The binder covers a patch of short helices and loops on an aldo/keto reductase from Streptomyces, where exposed leucines and phenylalanines lie among arginines and acidic side chains. The binder itself is a 63-residue minibinder with two helices facing this surface.

Target sequence: MSSASRAGTSRGGVTPGHPVSVLQTEYSLAGRGVEDKILPTCRELGIGFVARGPLSRGLLGGQILADEDLATDDLRRFLPRFEPADLAVNGAIVARLGEVALEKGCSTAQLALAWLVAQGVVPIPGSQTRRDFEENAAALHVDLTPADLARIEAFAPPGAFAGERFRAGLMHLVEDE

Starting design: SRLLRKLKKALAESEEDKREFQQFAEERKESANEETLEMQRDMEEDMEEDISMLKRLIELYSR

This is the structural model for those sequences.
Amino acid sequence: MSSASRAGTSRGGVTPGHPVSVLQTEYSLAGRGVEDKILPTCRELGIGFVARGPLSRGLLGGQILADEDLATDDLRRFLPRFEPADLAVNGAIVARLGEVALEKGCSTAQLALAWLVAQGVVPIPGSQTRRDFEENAAALHVDLTPADLARIEAFAPPGAFAGERFRAGLMHLVEDE
Amino acid sequence: SRLLRKLKKALAESEEDKREFQQFAEERKESANEETLEMQRDMEEDMEEDISMLKRLIELYSR
Repeated sequence: MSSASRAGTSRGGVTPGHPVSVLQTEYSLAGRGVEDKILPTCRELGIGFVARGPLSRGLLGGQILADEDLATDDLRRFLPRFEPADLAVNGAIVARLGEVALEKGCSTAQLALAWLVAQGVVPIPGSQTRRDFEENAAALHVDLTPADLARIEAFAPPGAFAGERFRAGLMHLVEDE
Repeated sequence: SRLLRKLKKALAESEEDKREFQQFAEERKESANEETLEMQRDMEEDMEEDISMLKRLIELYSR
């Protein structure tokens, strides 16, 4: 089926460009906006996807469930997801995810990372989880069955979490396309 | 051009958001320990990475 080639579009002096091989942007249980168009497009075009902020600055770690879990001078209070009303919504969701994690014998953070791996993406728990490298690597051993994924989906469907990663940013712009 | 205008707006908003964060952190400077300062650097680095990506996209689509 060589008729699927793009050779017909090169007449106008178009030079074959270097393909974008990897897209790196926000993706986590707390920020699922890329699933609508961006992630399917990456899969169709063979573009790798690297998930930034996979634990949402510790929100998906299960230790920050309400405003009282943050010190008054914690800098995360600047972030929309950590404002008191949003955190109350988000903490309730994370508590339910913690129930699944407990049943699977893993931490909530490990569950969140394993979920991303199940989506076919590479999580980078970069600057926000540096000390947790061993825990993050162990997430590769968490086996999520279709039933587990359905439970996670029921607790944290797209749009369930309140607040964005930042007040402004690249992810919001890309979703508006 | 519509995409380019959206990219430039997102860049300006992201740079303002970073400045607002820096002011937020400055207001808490007297209580900051080393862990807080490290968190500040990490958050600013994340914002700078987003800003850098927007600048690269603007450059690409300005041709």

All structures and binding outcomes here are computer predictions, not measurements. Each round mutates the baseline, the best design so far, and is compared with it. Mutations are always in the binder.

Round 1 makes L7Q+A25R in the first helix, where L7 rests on the target's L173 and A25 on its L75. With this pair, is binding tightened or loosened?

Prediction: Greatly loosened, by the look of it. No reliable bound pose emerges. A long, charged arginine may fit poorly against L75, though the two mutations cannot be judged separately.

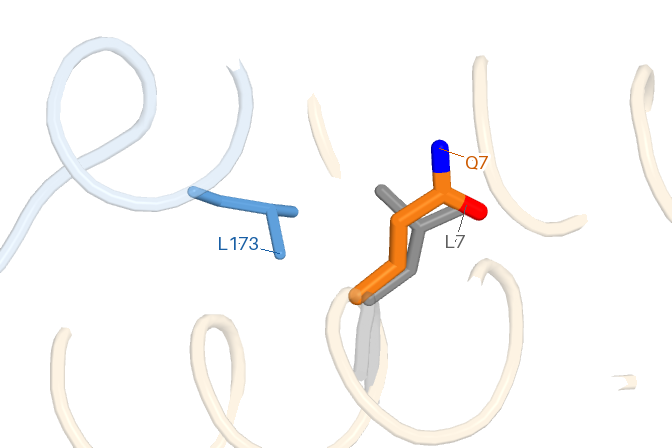
L7Q near the target's L173, overlaid on the baseline pose, with the old side chain gray, the new one orange and target residues blue. Each close-up shows one of several predicted models, with close polar atoms joined by dashes; the text goes by what most predictions agree on, which may be fewer bonds.

Round 2 tries F24A+L57V. F24 lies against the target's L75, R77 and F78, while the binder's L57 only grazes the target's L170. Is the interaction likely to be reinforced?

Prediction: No, likely undermined severely. The binder finds no dependable placement. Removing the well-packed aromatic ring seems a likelier cause than trimming a marginal leucine.

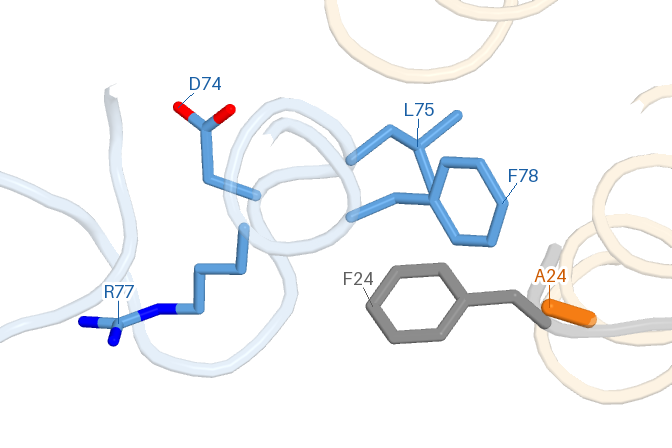
F24A, overlaid on the baseline pose, with the target's D74, L75, R77 and F78.

Round 3 changes S31, which hydrogen-bonds to the target's D73. Would S31E compromise the binder's hold?

Prediction: Unlikely; the hold probably stays the same. The glutamate touches D73, trading the hydrogen bond for neighboring negative charges. The contacts do not explain why this is tolerated. The baseline keeps its serine.

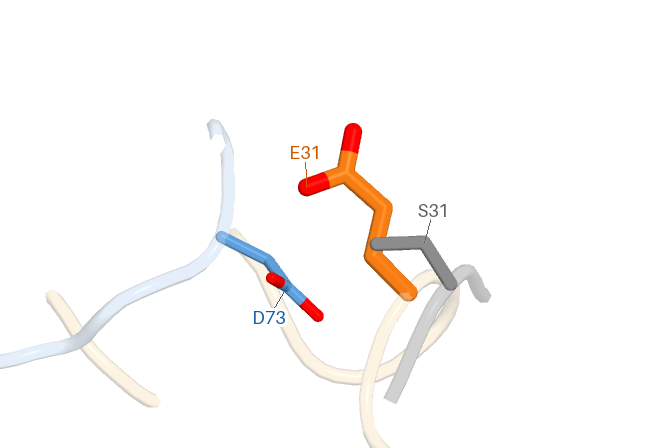
S31E beside the target's D73.

Round 4 makes F21W+E38K. F21 nestles against the target's L75 and F78, and E38 has no lasting contact. Would this variant bind better or worse than the baseline?

Prediction: Far worse. Its position on the target is uncertain. Tryptophan may be too bulky for this spot, and the added lysine could also be unwelcome on an arginine-rich surface.

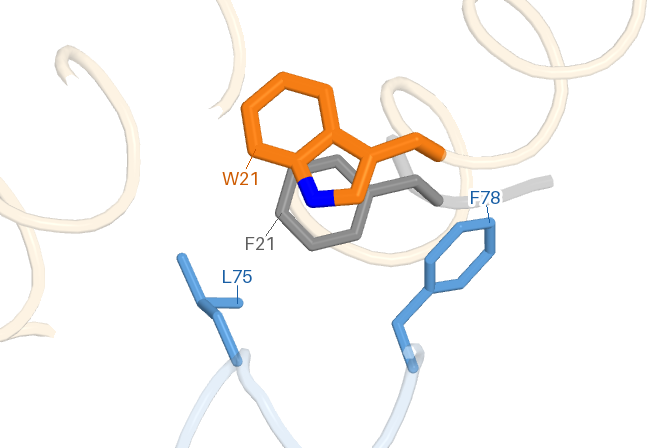
F21W with the target's L75 and F78.

Round 5 combines F24W+M47P. F24 covers the target's L75, R77 and F78, and M47 meets its F78 and F166. Could the pair weaken the interaction?

Prediction: Yes, it likely weakens it a great deal. W24 keeps the same partners, but P47 reaches only F166. Despite some gains elsewhere, the binder's A25 and M39 both leave L75. Proline lacks the backbone hydrogen a helix relies on, so distortion of the second helix is a plausible cause.

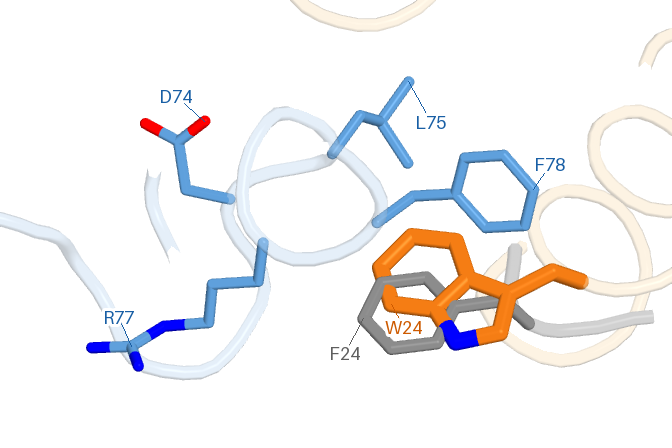
F24W with the target's D74, L75, R77 and F78.

Round 6 turns to D42, which has a backbone hydrogen bond with the target's R57. With D42S, is binding tightened or loosened?

Prediction: Tightened, by the look of it. Serine keeps that bond and adds another to R57. The binder's D46 now touches the target's R165, while M39 slips off L75. A small hydroxyl side chain seems to suit R57 better here than a negative charge does. D42S enters the baseline.

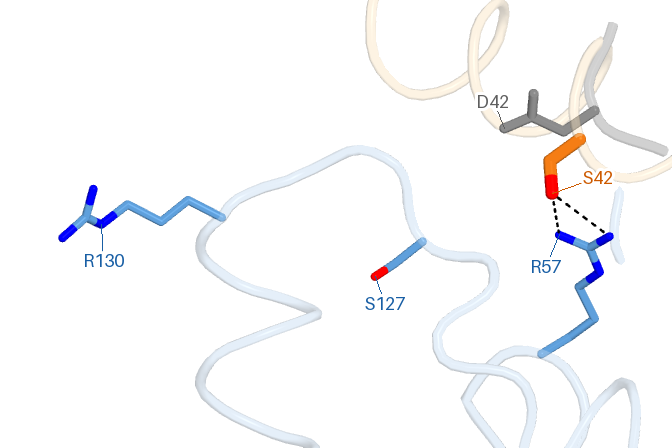
D42S with the target's R57, S127 and R130.

Round 7 makes L7K+M43I. L7 contacts the target's L173, and M43 sits among its R57, L75 and L79. Is the interaction likely to be reinforced?

Prediction: Yes, likely reinforced. I43 keeps the methionine's partners and M39 returns to L75, although K7 only brushes L173, A10 leaves it, and D46 loses R165. The stiffer, branched isoleucine may fill its site more snugly, but neither mutation is tested alone. Both are carried forward.

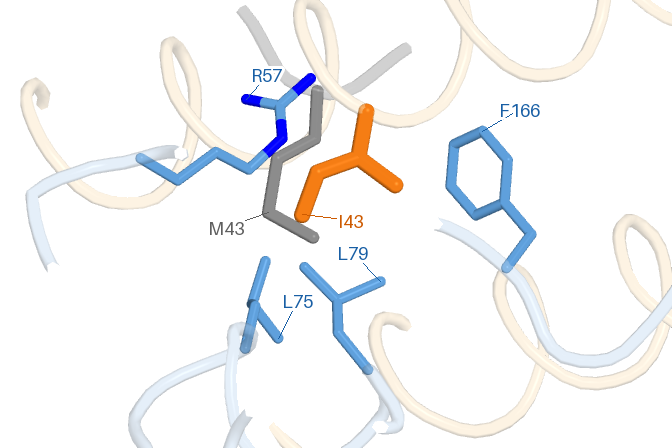
M43I with the target's R57, L75, L79 and F166.

Round 8 tries S42W+I43Q. S42 hydrogen-bonds to the target's R57, and I43 fits against its R57, L75 and L79. Would these mutations compromise the hold?

Prediction: Yes, likely compromising it badly. No trustworthy complex forms. Tryptophan may crowd R57, while glutamine brings a polar amide to leucines that cannot hydrogen-bond with its side chain. Either could be responsible.

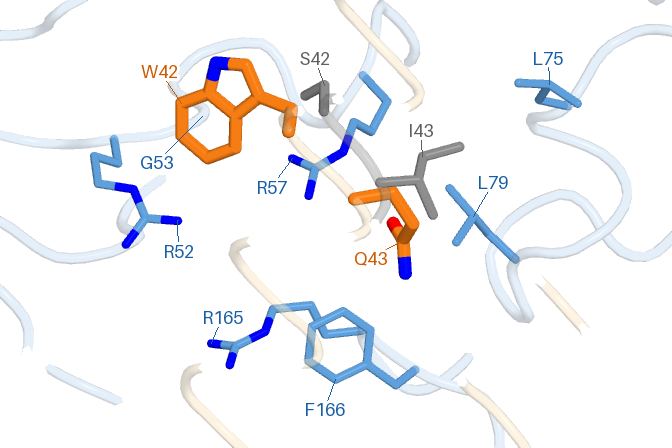
S42W+I43Q with the target's R52, G53, R57, L75, L79, R165 and F166.

Round 9 makes F21L+L54S. F21 touches the target's L75 and F78, and L54 its L170. Would the variant bind better or worse than the baseline?

Prediction: Much worse. L21 reaches F78 but no longer L75, while S54 still touches L170. D46 regains a salt bridge with the target's R165, to little avail. Leucine may be too small to replace the ring, and serine offers less nonpolar surface as well.

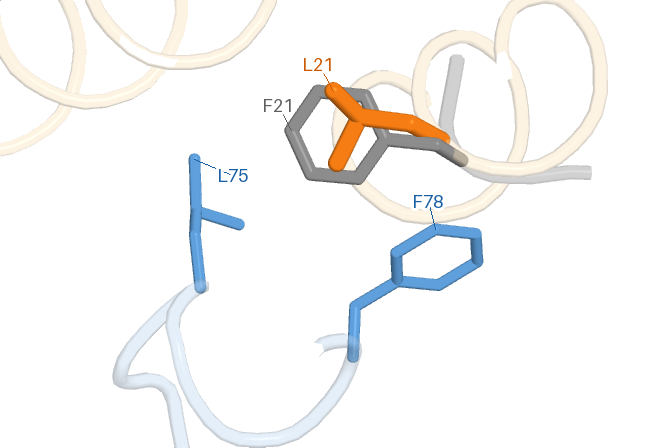
F21L with the target's L75 and F78.

Round 10 changes A10, which now just skims the target's G169. Could A10I weaken the interaction?

Prediction: Unlikely; it should stay similar. Isoleucine settles against the target's G169 and L173, and D46 pairs with R165. Extra packing at this edge apparently adds little, and the baseline retains alanine.

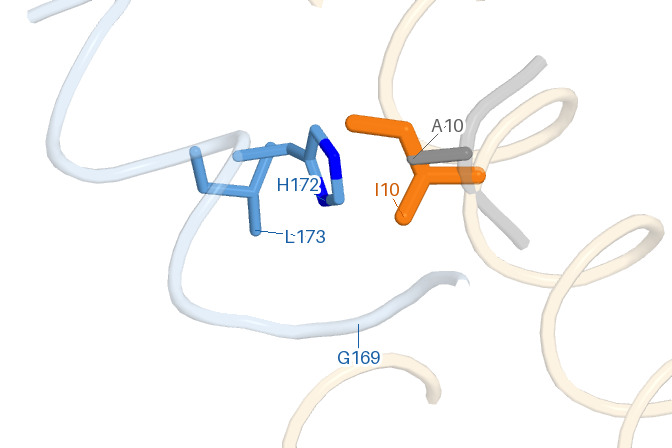
A10I with the target's G169, H172 and L173.

Round 11 introduces E38Y+D50Y. E38 has no regular partner, while D50 forms a salt bridge with the target's R165 and touches its L170. Is binding tightened or loosened?

Prediction: Loosened, by the look of it. Y38 hydrogen-bonds to the target's Q128, Y50 to the backbone of L170, and the binder's Y61 to E177. However, the salt bridge from position 50 disappears and M39 leaves L75. The new bonds may not make up for that lost charge pair.

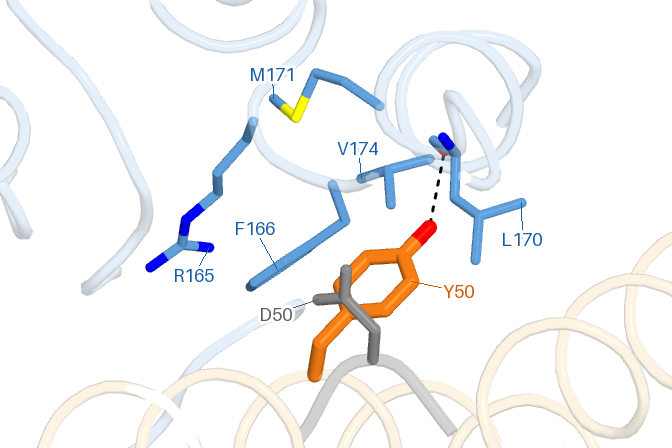
D50Y with the target's R165, F166, L170, M171 and V174.

Round 12 makes I43L+D46Y. I43 contacts the target's R57, L75 and L79, while D46 forms salt bridges with its R52 and R57 and lies against F166. Is the interaction likely to be reinforced?

Prediction: No, likely undermined. L43 misses L75. Y46 spreads over the target's E26, R52, R57 and F166 but cannot form salt bridges, and S42 loses its bonds to R57. The arginines probably favor an acid at 46, though the leucine may share the blame.

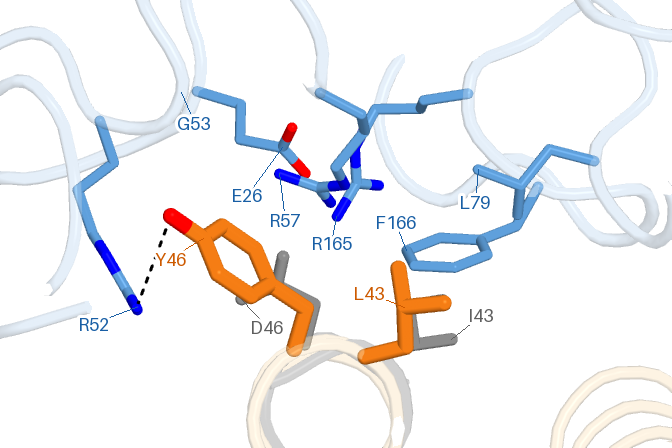
I43L+D46Y with the target's E26, R52, G53, R57, L79, R165 and F166.

Round 13 tries M39E+L54A. M39 leans on the target's L75 and R76, and L54 on its L170. Would the pair compromise the hold?

Prediction: Unlikely; the hold probably stays the same. E39 gives up L75, keeps R76 and gains a salt bridge with the target's R57, while A54 still meets L170. Gains and losses may cancel, and neither mutation is kept. Position 54 can apparently shrink in this setting, which points toward F21L as the larger problem in round 9.

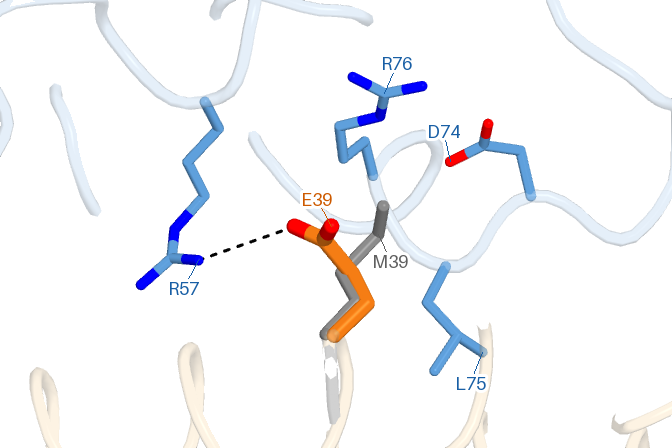
M39E with the target's R57, D74, L75 and R76.

Round 14 makes E13V+S42Q. E13 hardly reaches the target's A168, and S42 hydrogen-bonds to its R57. Would this variant bind better or worse than the baseline?

Prediction: Worse. V13 packs against A168, but Q42 retains only the backbone bond to R57. Losing the bond that came with serine could explain the decline, consistent with round 6, although E13V may contribute.

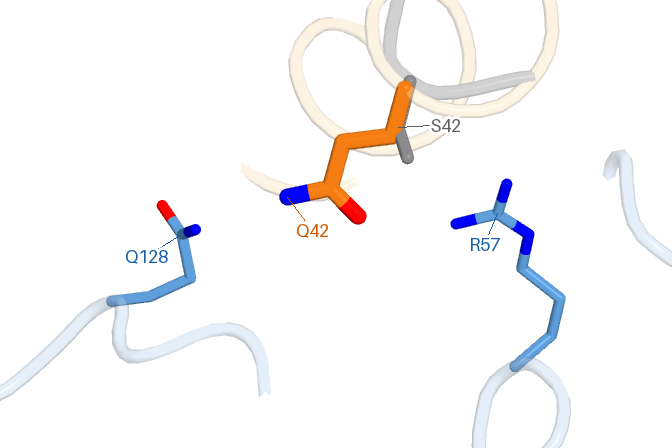
S42Q with the target's R57 and Q128.

Round 15 combines M39Q+D46E. M39 rests on the target's L75 and R76, while D46 pairs with its R52 and R57 and touches F166. Could these mutations weaken the interaction?

Prediction: Unlikely; they should strengthen it. Q39 stays against L75 and hydrogen-bonds to its backbone and to the target's D74. E46 keeps R57 and F166, exchanging the salt bridge with R52 for one with R165. The amide's new bonds and the acid's longer reach may both help. The pair joins the baseline.

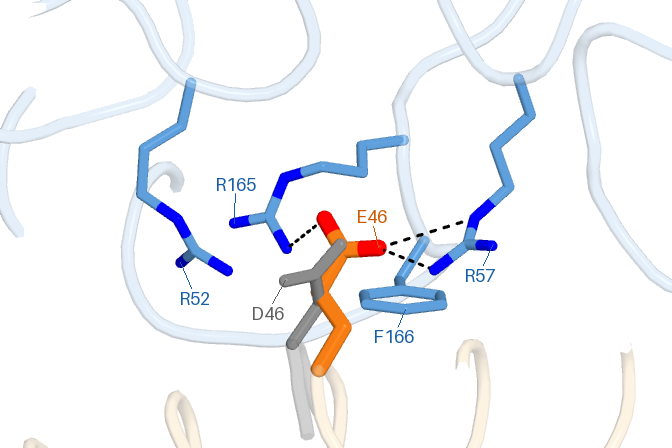
D46E with the target's R52, R57, R165 and F166.

Round 16 makes E13V+F21K. E13 lies at the fringe of the target's A168, and F21 sits against its L75 and F78. Is binding tightened or loosened?

Prediction: Sharply loosened, by the look of it. The binder has no convincing pose. E13V accompanied a smaller decline in round 14, so a charged lysine on this nonpolar patch is the stronger suspect.

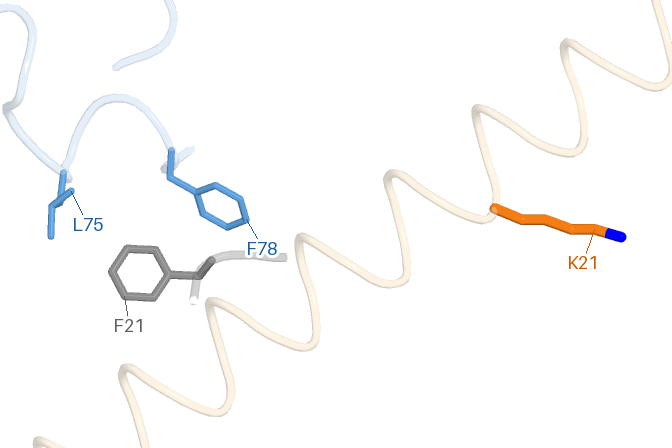
F21K, overlaid on the baseline pose, with the target's L75 and F78.

The best design overall comes from round 15 and carries L7K+M39Q+D42S+M43I+D46E. It is predicted to bind far better than the starting design, with a confidently modelled interface.

Final design: SRLLRKKKKALAESEEDKREFQQFAEERKESANEETLEQQRSIEEEMEEDISMLKRLIELYSR

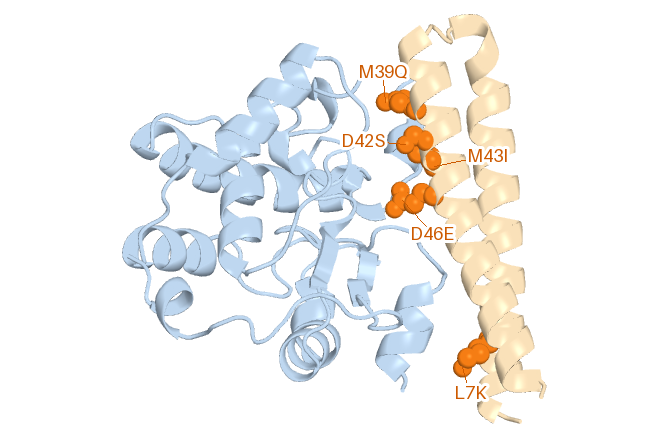
The final complex, with the target pale blue, the binder pale orange and side chains that differ from the start as orange spheres.

The predictions favor a nonpolar core over the target's L75, F78, L79 and F166, supplied by the binder's F21, F24, A25, I43 and M47. Phenylalanine looks best at 21 and 24: every variant replacing either has much poorer predicted binding, though each also carries a second mutation.

Around that core, they favor acids facing the target's arginines: D17 and E20 at R167, E46 at R57 and R165, E49 at R52, and D50 at R165. A small serine at 42 suits R57, the only improvement traced to a single mutation, and glutamine at 39 suits D74 and the L75 backbone. The edge near the target's L170 and L173 seems more forgiving, accepting isoleucine at 10, alanine at 54, and a lysine at 7 that pairs with the target's E177 in the final model.

The predictions argue against charged or polar side chains in the core, proline within the second helix, large residues at 42, and aromatic rings in place of the acids at 46 and 50.